# Swaps in a minibinder against an ECF sigma factor

The target is an RNA polymerase sigma-70 factor of the ECF subfamily, from Sphingobacteriaceae.

Target sequence: MAKEKDRIRLRQLKAGDESVFSEIYDAHWESLFKYVIRILPDQDDAADIVQETFVTFWELRRQLDGVKTVKAYLFVMARNLAFRRFRDYVKRTEVEDKLVQFYGDPVVNLEQLVGAKELANLLDAEIEKLPKRMREVFVLSRKEHLSYKEIAERLHISDQTVKKQINNSLKYLRLKIDEEYIPYLMLLVIIDKLT

Starting binder: MILEIFFKLAEQIAAYQMYLELKEDDDDDEEDRKDILKYIQKNLKKVLKAAKKALKETDDPKEKALLKIFIKGIKKLQKEVEEELQ

Structure prediction before any mutation:
Amino acid sequence: MAKEKDRIRLRQLKAGDESVFSEIYDAHWESLFKYVIRILPDQDDAADIVQETFVTFWELRRQLDGVKTVKAYLFVMARNLAFRRFRDYVKRTEVEDKLVQFYGDPVVNLEQLVGAKELANLLDAEIEKLPKRMREVFVLSRKEHLSYKEIAERLHISDQTVKKQINNSLKYLRLKIDEEYIPYLMLLVIIDKLT
Amino acid sequence: MILEIFFKLAEQIAAYQMYLELKEDDDDDEEDRKDILKYIQKNLKKVLKAAKKALKETDDPKEKALLKIFIKGIKKLQKEVEEELQ
Repeated sequence: MAKEKDRIRLRQLKAGDESVFSEIYDAHWESLFKYVIRILPDQDDAADIVQETFVTFWELRRQLDGVKTVKAYLFVMARNLAFRRFRDYVKRTEVEDKLVQFYGDPVVNLEQLVGAKELANLLDAEIEKLPKRMREVFVLSRKEHLSYKEIAERLHISDQTVKKQINNSLKYLRLKIDEEYIPYLMLLVIIDKLT
Repeated sequence: MILEIFFKLAEQIAAYQMYLELKEDDDDDEEDRKDILKYIQKNLKKVLKAAKKALKETDDPKEKALLKIFIKGIKKLQKEVEEELQ
């Protein structure tokens, strides 16, 4: 039984059995990493959290009397550590570019987000203000889900021109969204990906 | 204020993902998983109440839009938690 196996492991761990610790690490590090990366969109930060989780678990090995399952305890620890750092990321505007790189640009993804329809409607007015060619390229990318290559073929322009027009459209739209709302847009992307 | 509601919702989503990871492990304790779900359910009621209050109090159209999205997310997760508890 899982509970009995974990009870034996925890007793061995209390006794300082490094082989049991290594078995626990090998069994859970990958699932912990996959879980933490959903909260922290940086591979180095996620790896640090996983490492800190196991170091803390080893250091607390004599204080685990209330632990029923090792996996659940490790996940709770990792979650708490990850969210502490996540709050720091969101409160610092200079980190939002990391979130965009990992989770995608919230302006581009708004129609795809669960419950994001109303925010997308506020952006539609700004999209209509884009120069005609930029608007055409942006709408084809978002509405018809065409690749840059497919848009280039349809509009008879280069792939590089399509990429440039998309980037310019995104730059314009970000300038129109109040900078105070960018962290909230990033949280909406994160919440959608987690559900 | 709106950011704090967001953090609380994100924390419950992460707790639900943790529940799903533990559910797929044959070695996991069913009683512990139910306790996680009950914890999430309780906190979602609190977050929903706070989000609805914030929605009534704000005049900013962008904040209203965000809070409506939050409320939809809270209700979606409440439904999933209720289904898992059955």

All structures and effects on binding here come from computation, not from experiment.

## 1. A15V and E63R

Swapping in A15V and E63R leaves predicted binding about the same. On the binder's first helix, V15 rests against target R79, which alanine only grazed. On its third helix, R63 gives a previously idle position a salt bridge to target E96 and packing against V100. But the binder shifts, and its F6 loses target I191, so the changes may cancel. The starting design stays.

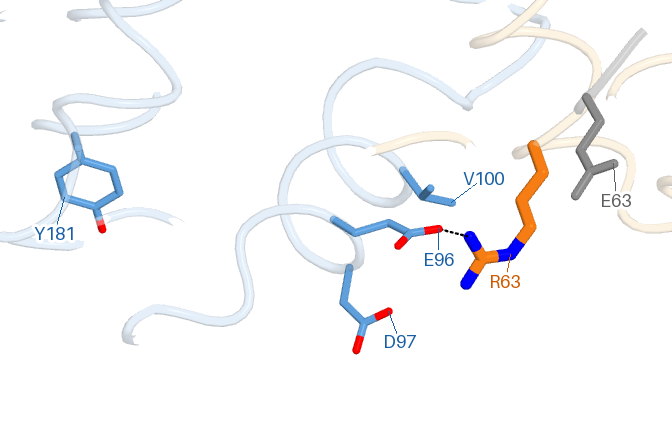
E63R near target E96, D97, V100 and Y181, with the old side chain gray, the new one orange and target residues blue. Dashes in these pictures mark polar contacts in a single prediction; only those that persist from model to model count as bonds in the text.

## 2. A14T and Q17M

A14T with Q17M is predicted to strengthen binding. In the first helix, T14 keeps alanine's backbone hydrogen bond to target Y35, trades F83 for packing against I39 and R79, and adds a hydrogen bond to R79. Binder M17 gives up glutamine's hydrogen bonds to target R38 and the L194 backbone, and lies against Y35, R38 and L194.

A small hydroxyl beside arginine and a flexible nonpolar chain among tyrosine and leucine both make chemical sense, though I cannot separate their effects. The binder also resettles, pairing its K76 with target D192 while its E11 loses a salt bridge to target R87. Both swaps carry forward.

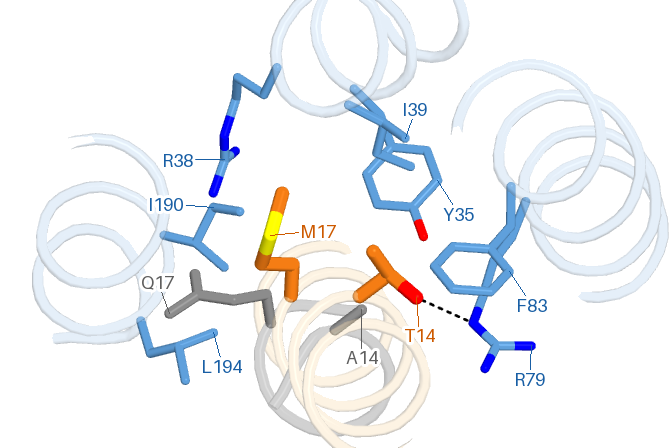
Q17M and A14T among target Y35, R38, I39, R79, F83 and L194.

## 3. L3E and D28E

This candidate, L3E plus D28E, gives a predicted gain. Near the start of the first helix, L3 had been lying against target E96, whereas E3 forms a salt bridge with target K91, plausibly a better use of a charged patch. In the binder's loop, D28 only brushed target K3, and E28 finds no lasting partner. Meanwhile, binder I69 and K72 engage target E118. This becomes the best design so far.

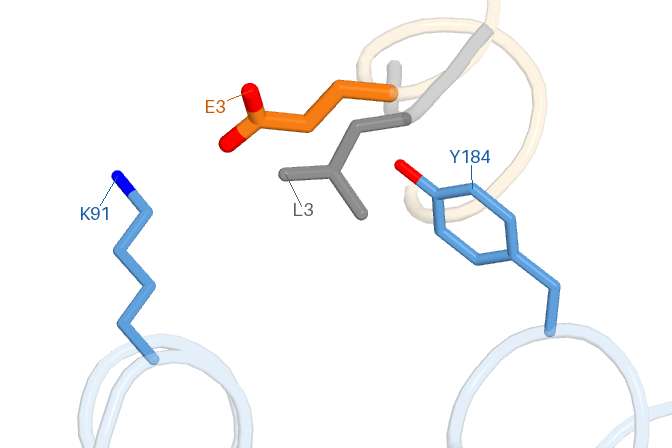
L3E with target K91 and Y184, the old binder overlaid on the new pose.

## 4. A65K and L66I

Together, A65K and L66I are predicted to weaken binding. Both sit in the third helix. K65 touches target L122 as alanine did, but I66 holds only Y181 where leucine also reached Y184, and binder I69 slips off target E118. A charge beside leucine or isoleucine's branching near the backbone could disturb the fit. Neither swap is kept.

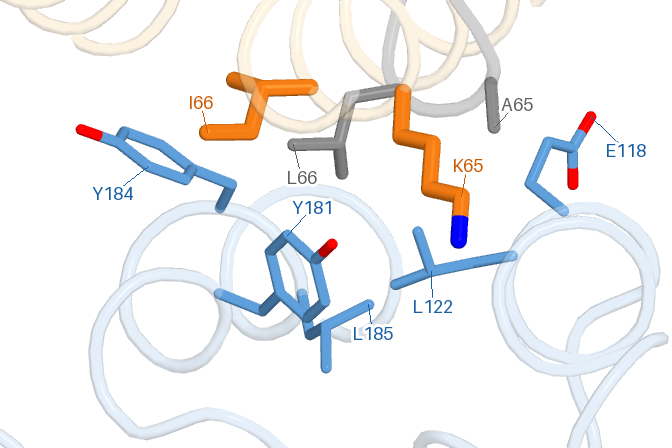
L66I and A65K with target E118, L122, Y181, Y184 and L185.

## 5. Y16F and A65K

Pairing Y16F with A65K brings a predicted loss. In the first helix, Y16 skimmed target L194, while F16 has no stable contact. Binder K65 stays against target L122 and adds a hydrogen bond to the N121 backbone. The cost may lie farther away, where binder L9 leaves target I191 and binder E80 leaves target T195. The candidate is dropped.

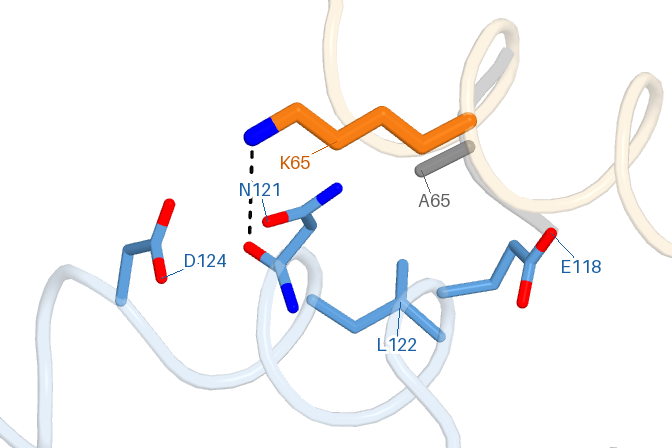
A65K beside target E118, N121, L122 and D124.

## 6. F6R and I69L

With F6R and I69L, the predicted loss is large. F6, in the first helix, nestles among target F86, V90, P183, Y184 and L187. Arginine hydrogen-bonds to the V90 backbone but no longer packs against F86 or V90. In the third helix, L69 keeps target E118 and L188 and exchanges L119 for V114. I suspect the charge in a greasy pocket, although the pairing leaves that unproven. Both swaps are discarded.

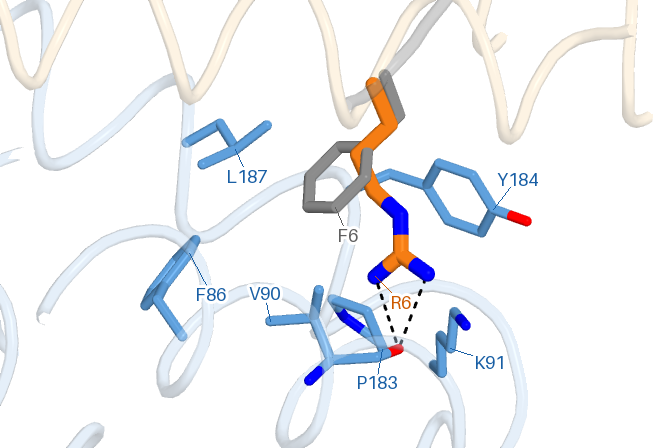
F6R among target F86, V90, K91, P183, Y184 and L187.

## 7. F6L and K76E

F6L combined with K76E is predicted to weaken binding sharply. The binder moves, and L6 meets only target I190, abandoning phenylalanine's pocket. In the third helix, K76 had a salt bridge to target D192 and a hydrogen bond to T195, while E76 merely grazes I182. Leucine may be too small to replace the ring, and D192 should repel glutamate. The best design so far stands.

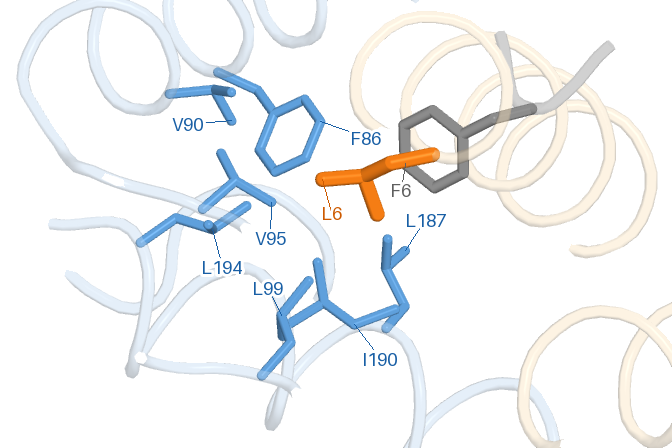
F6L with target F86, V90, L99, L187 and I190.

## 8. E3I and K76E

The swaps E3I and K76E produce a predicted loss. Binder I3 forfeits the salt bridge to target K91 for glancing contact with V90 and E96. Binder E76 loses target D192 and T195 and finds no steady substitute. Packing also loosens at binder L9, L66 and I69. Either broken charge pair could contribute, and neither swap carries forward.

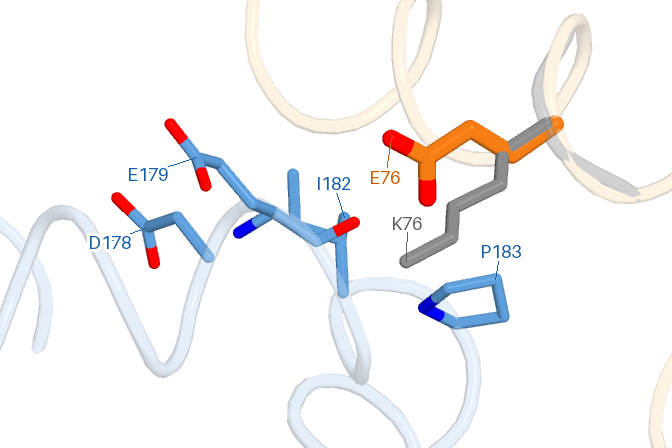
K76E with target D178, E179, I182 and P183, the old binder overlaid on the new pose.

## 9. T14A and I69V

Predicted binding weakens with T14A and I69V. Binder A14 retains the backbone bond to target Y35 and packing against I39, but loses both packing and hydrogen bonding with R79. Binder V69, like leucine earlier, meets target V114 in place of L119. That fits a role for threonine's hydroxyl, isoleucine's shape, or both. T14 and I69 stay.

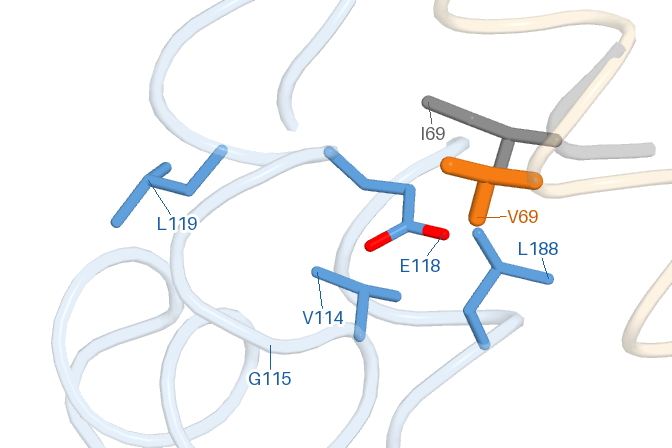
I69V among target V114, G115, E118, L119 and L188.

## 10. I2Q and E80Q

I2Q and E80Q yield a predicted gain. At the binder's N-terminus, Q2 makes a backbone hydrogen bond to target Y184, where isoleucine simply packed. In the third helix, Q80 touches target T195 as glutamate did, though shedding a negative charge may help near target D192.

Binder M1, Y16 and F70 also pick up target Y184, L194 and L187, respectively, while binder D25 and I69 lose some packing. The benefit may therefore be partly indirect. This is now the best design so far.

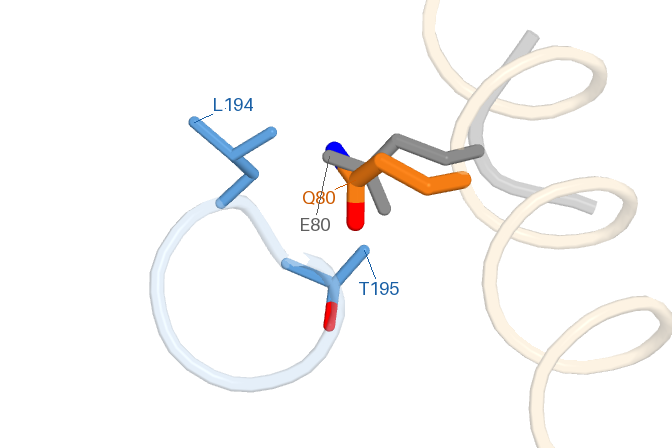
E80Q beside target L194 and T195.

## 11. A15F and M18Q

For A15F with M18Q, the result is a large predicted loss. In the first helix, M18 spreads across target Y35, F75, V76 and R79, while Q18 retains only F75. Binder F15, for all its bulk, hardly reaches target V76 and R79, and binder F6 and F7 both lose target V90. A polar amide probably suits methionine's largely nonpolar site poorly, though F15 may share the blame. Neither is kept.

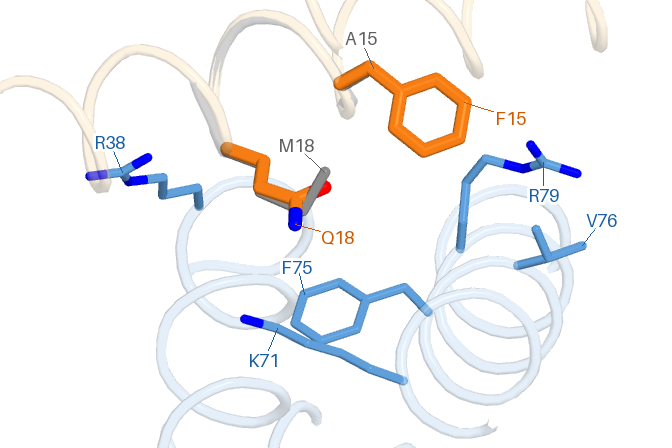
M18Q and A15F with target F75, V76 and R79, the old binder overlaid on the new pose.

## 12. T14L and K68V

T14L alongside K68V is predicted to weaken binding. Binder L14 adds packing against target Y35 and F83 but loses the hydrogen bond to R79, and binder A10 moves from target F83 to F86. In the third helix, V68 settles against target E118, which lysine scarcely reached. The extra packing may not repay the missing hydrogen bond, which alanine also lacked. The candidate is set aside.

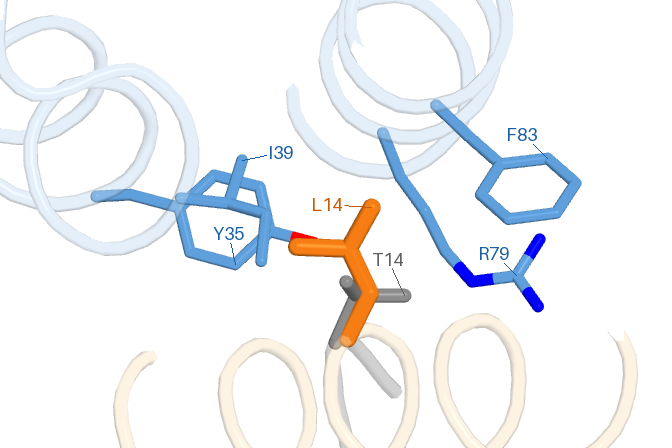
T14L among target Y35, I39, R79 and F83.

## 13. A65K and L66I

Made on the design that now carries Q2 and Q80, A65K and L66I leave predicted binding essentially unchanged. Binder position 65 goes from brushing target L122 to brushing E118, and position 66 keeps target Y181 while trading L185 for Y184. In candidate 4, I66 lost a partner without replacement, which may explain the different outcome. The swaps are not adopted.

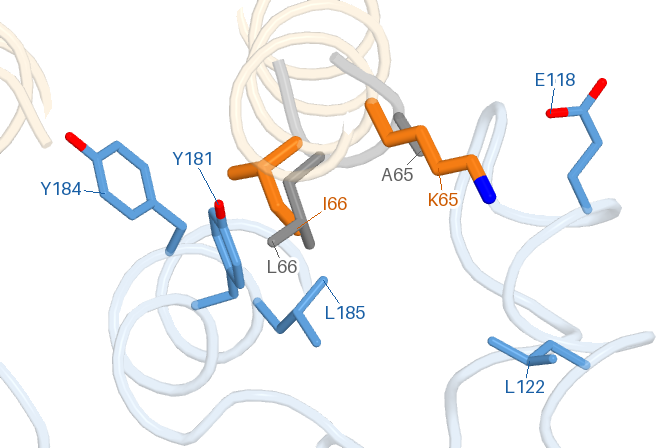
L66I and A65K near target E118, L122, Y181, Y184 and L185.

## 14. F7Y and D25T

F7Y and D25T are predicted to weaken binding greatly. In the first helix, F7 lies among target F83, F86, R87, V90 and K91, but tyrosine keeps only R87, perhaps because its hydroxyl is hard to bury there. In the loop, T25 reduces the salt bridge with target K71 to a hydrogen bond. Binder E21 also loses its salt bridge to target R38. F7 and D25 stay.

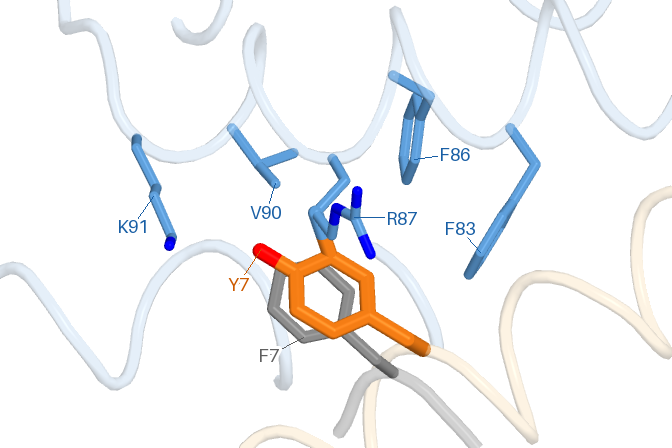
F7Y among target F83, F86, R87, V90 and K91.

## 15. E21R and E63L

The combination of E21R and E63L gives a large predicted loss. Beforehand, E21 in the first helix lies against target Y35 and F75 and pairs with R38, while E63 in the third only skims target Y181. The candidate cannot be placed reliably on the target, so there are no new contacts to interpret. Repulsion between binder R21 and target R38 is a reasonable guess. Both swaps are dropped.

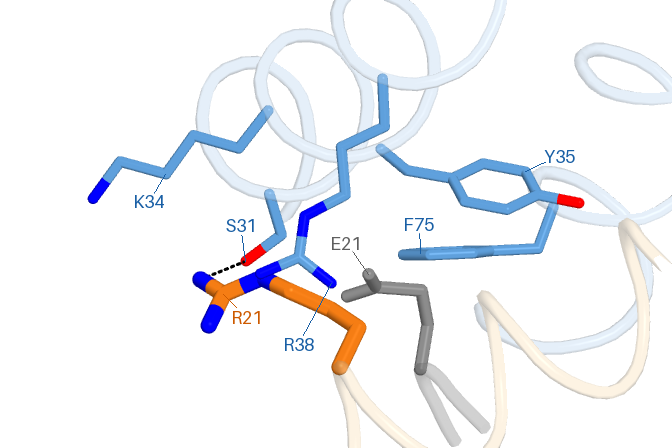
E21R with target S31, K34, Y35, R38 and F75.

## What this target wants from a binder

The overall best is candidate 10, which carries I2Q, L3E, A14T, Q17M, D28E and E80Q. It shows a large predicted gain over the start, and its interface is modelled with confidence.

Final binder: MQEEIFFKLAEQITAYMMYLELKEDDDEDEEDRKDILKYIQKNLKKVLKAAKKALKETDDPKEKALLKIFIKGIKKLQKQVEEELQ

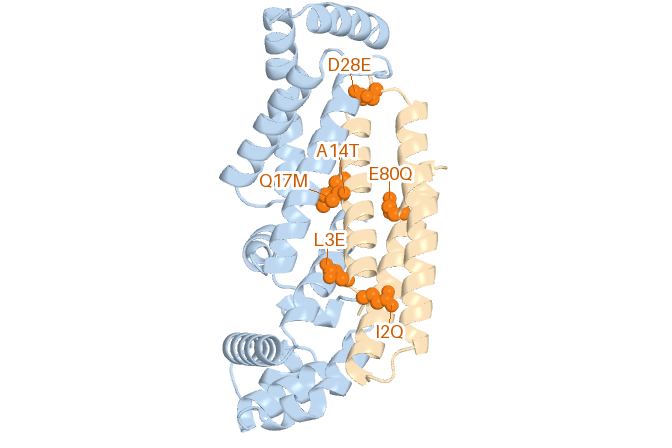
The whole final complex, with the target pale blue, the binder pale orange and side chains that differ from the start as orange spheres.

The predictions favor a largely nonpolar face along the binder's first helix. Phenylalanines at 6 and 7 cover the patch around target F86 and V90, and methionines at 17 and 18 flank target Y35. At position 14 they favor threonine, which both packs against and hydrogen-bonds to target R79. On the third helix, L66, I69 and F70 extend the nonpolar surface across target Y181, Y184 and L188.

Around that core, the favored design matches charges: binder E21, D25, D29 and D32 meet target R38, K71, K3 and K68, respectively, and binder K76 meets target D192. Glutamines at 2 and 80 and glutamates at 3 and 28 accompany predicted gains, although E3 is not among the final contacts.

Because the swaps came in pairs, these single-position preferences are inferences. The predictions argue against a charged or smaller residue at binder position 6, a hydroxyl on the ring at 7, a polar amide at 18, losing the hydroxyl at 14, and reversing the charge at 21 or 76.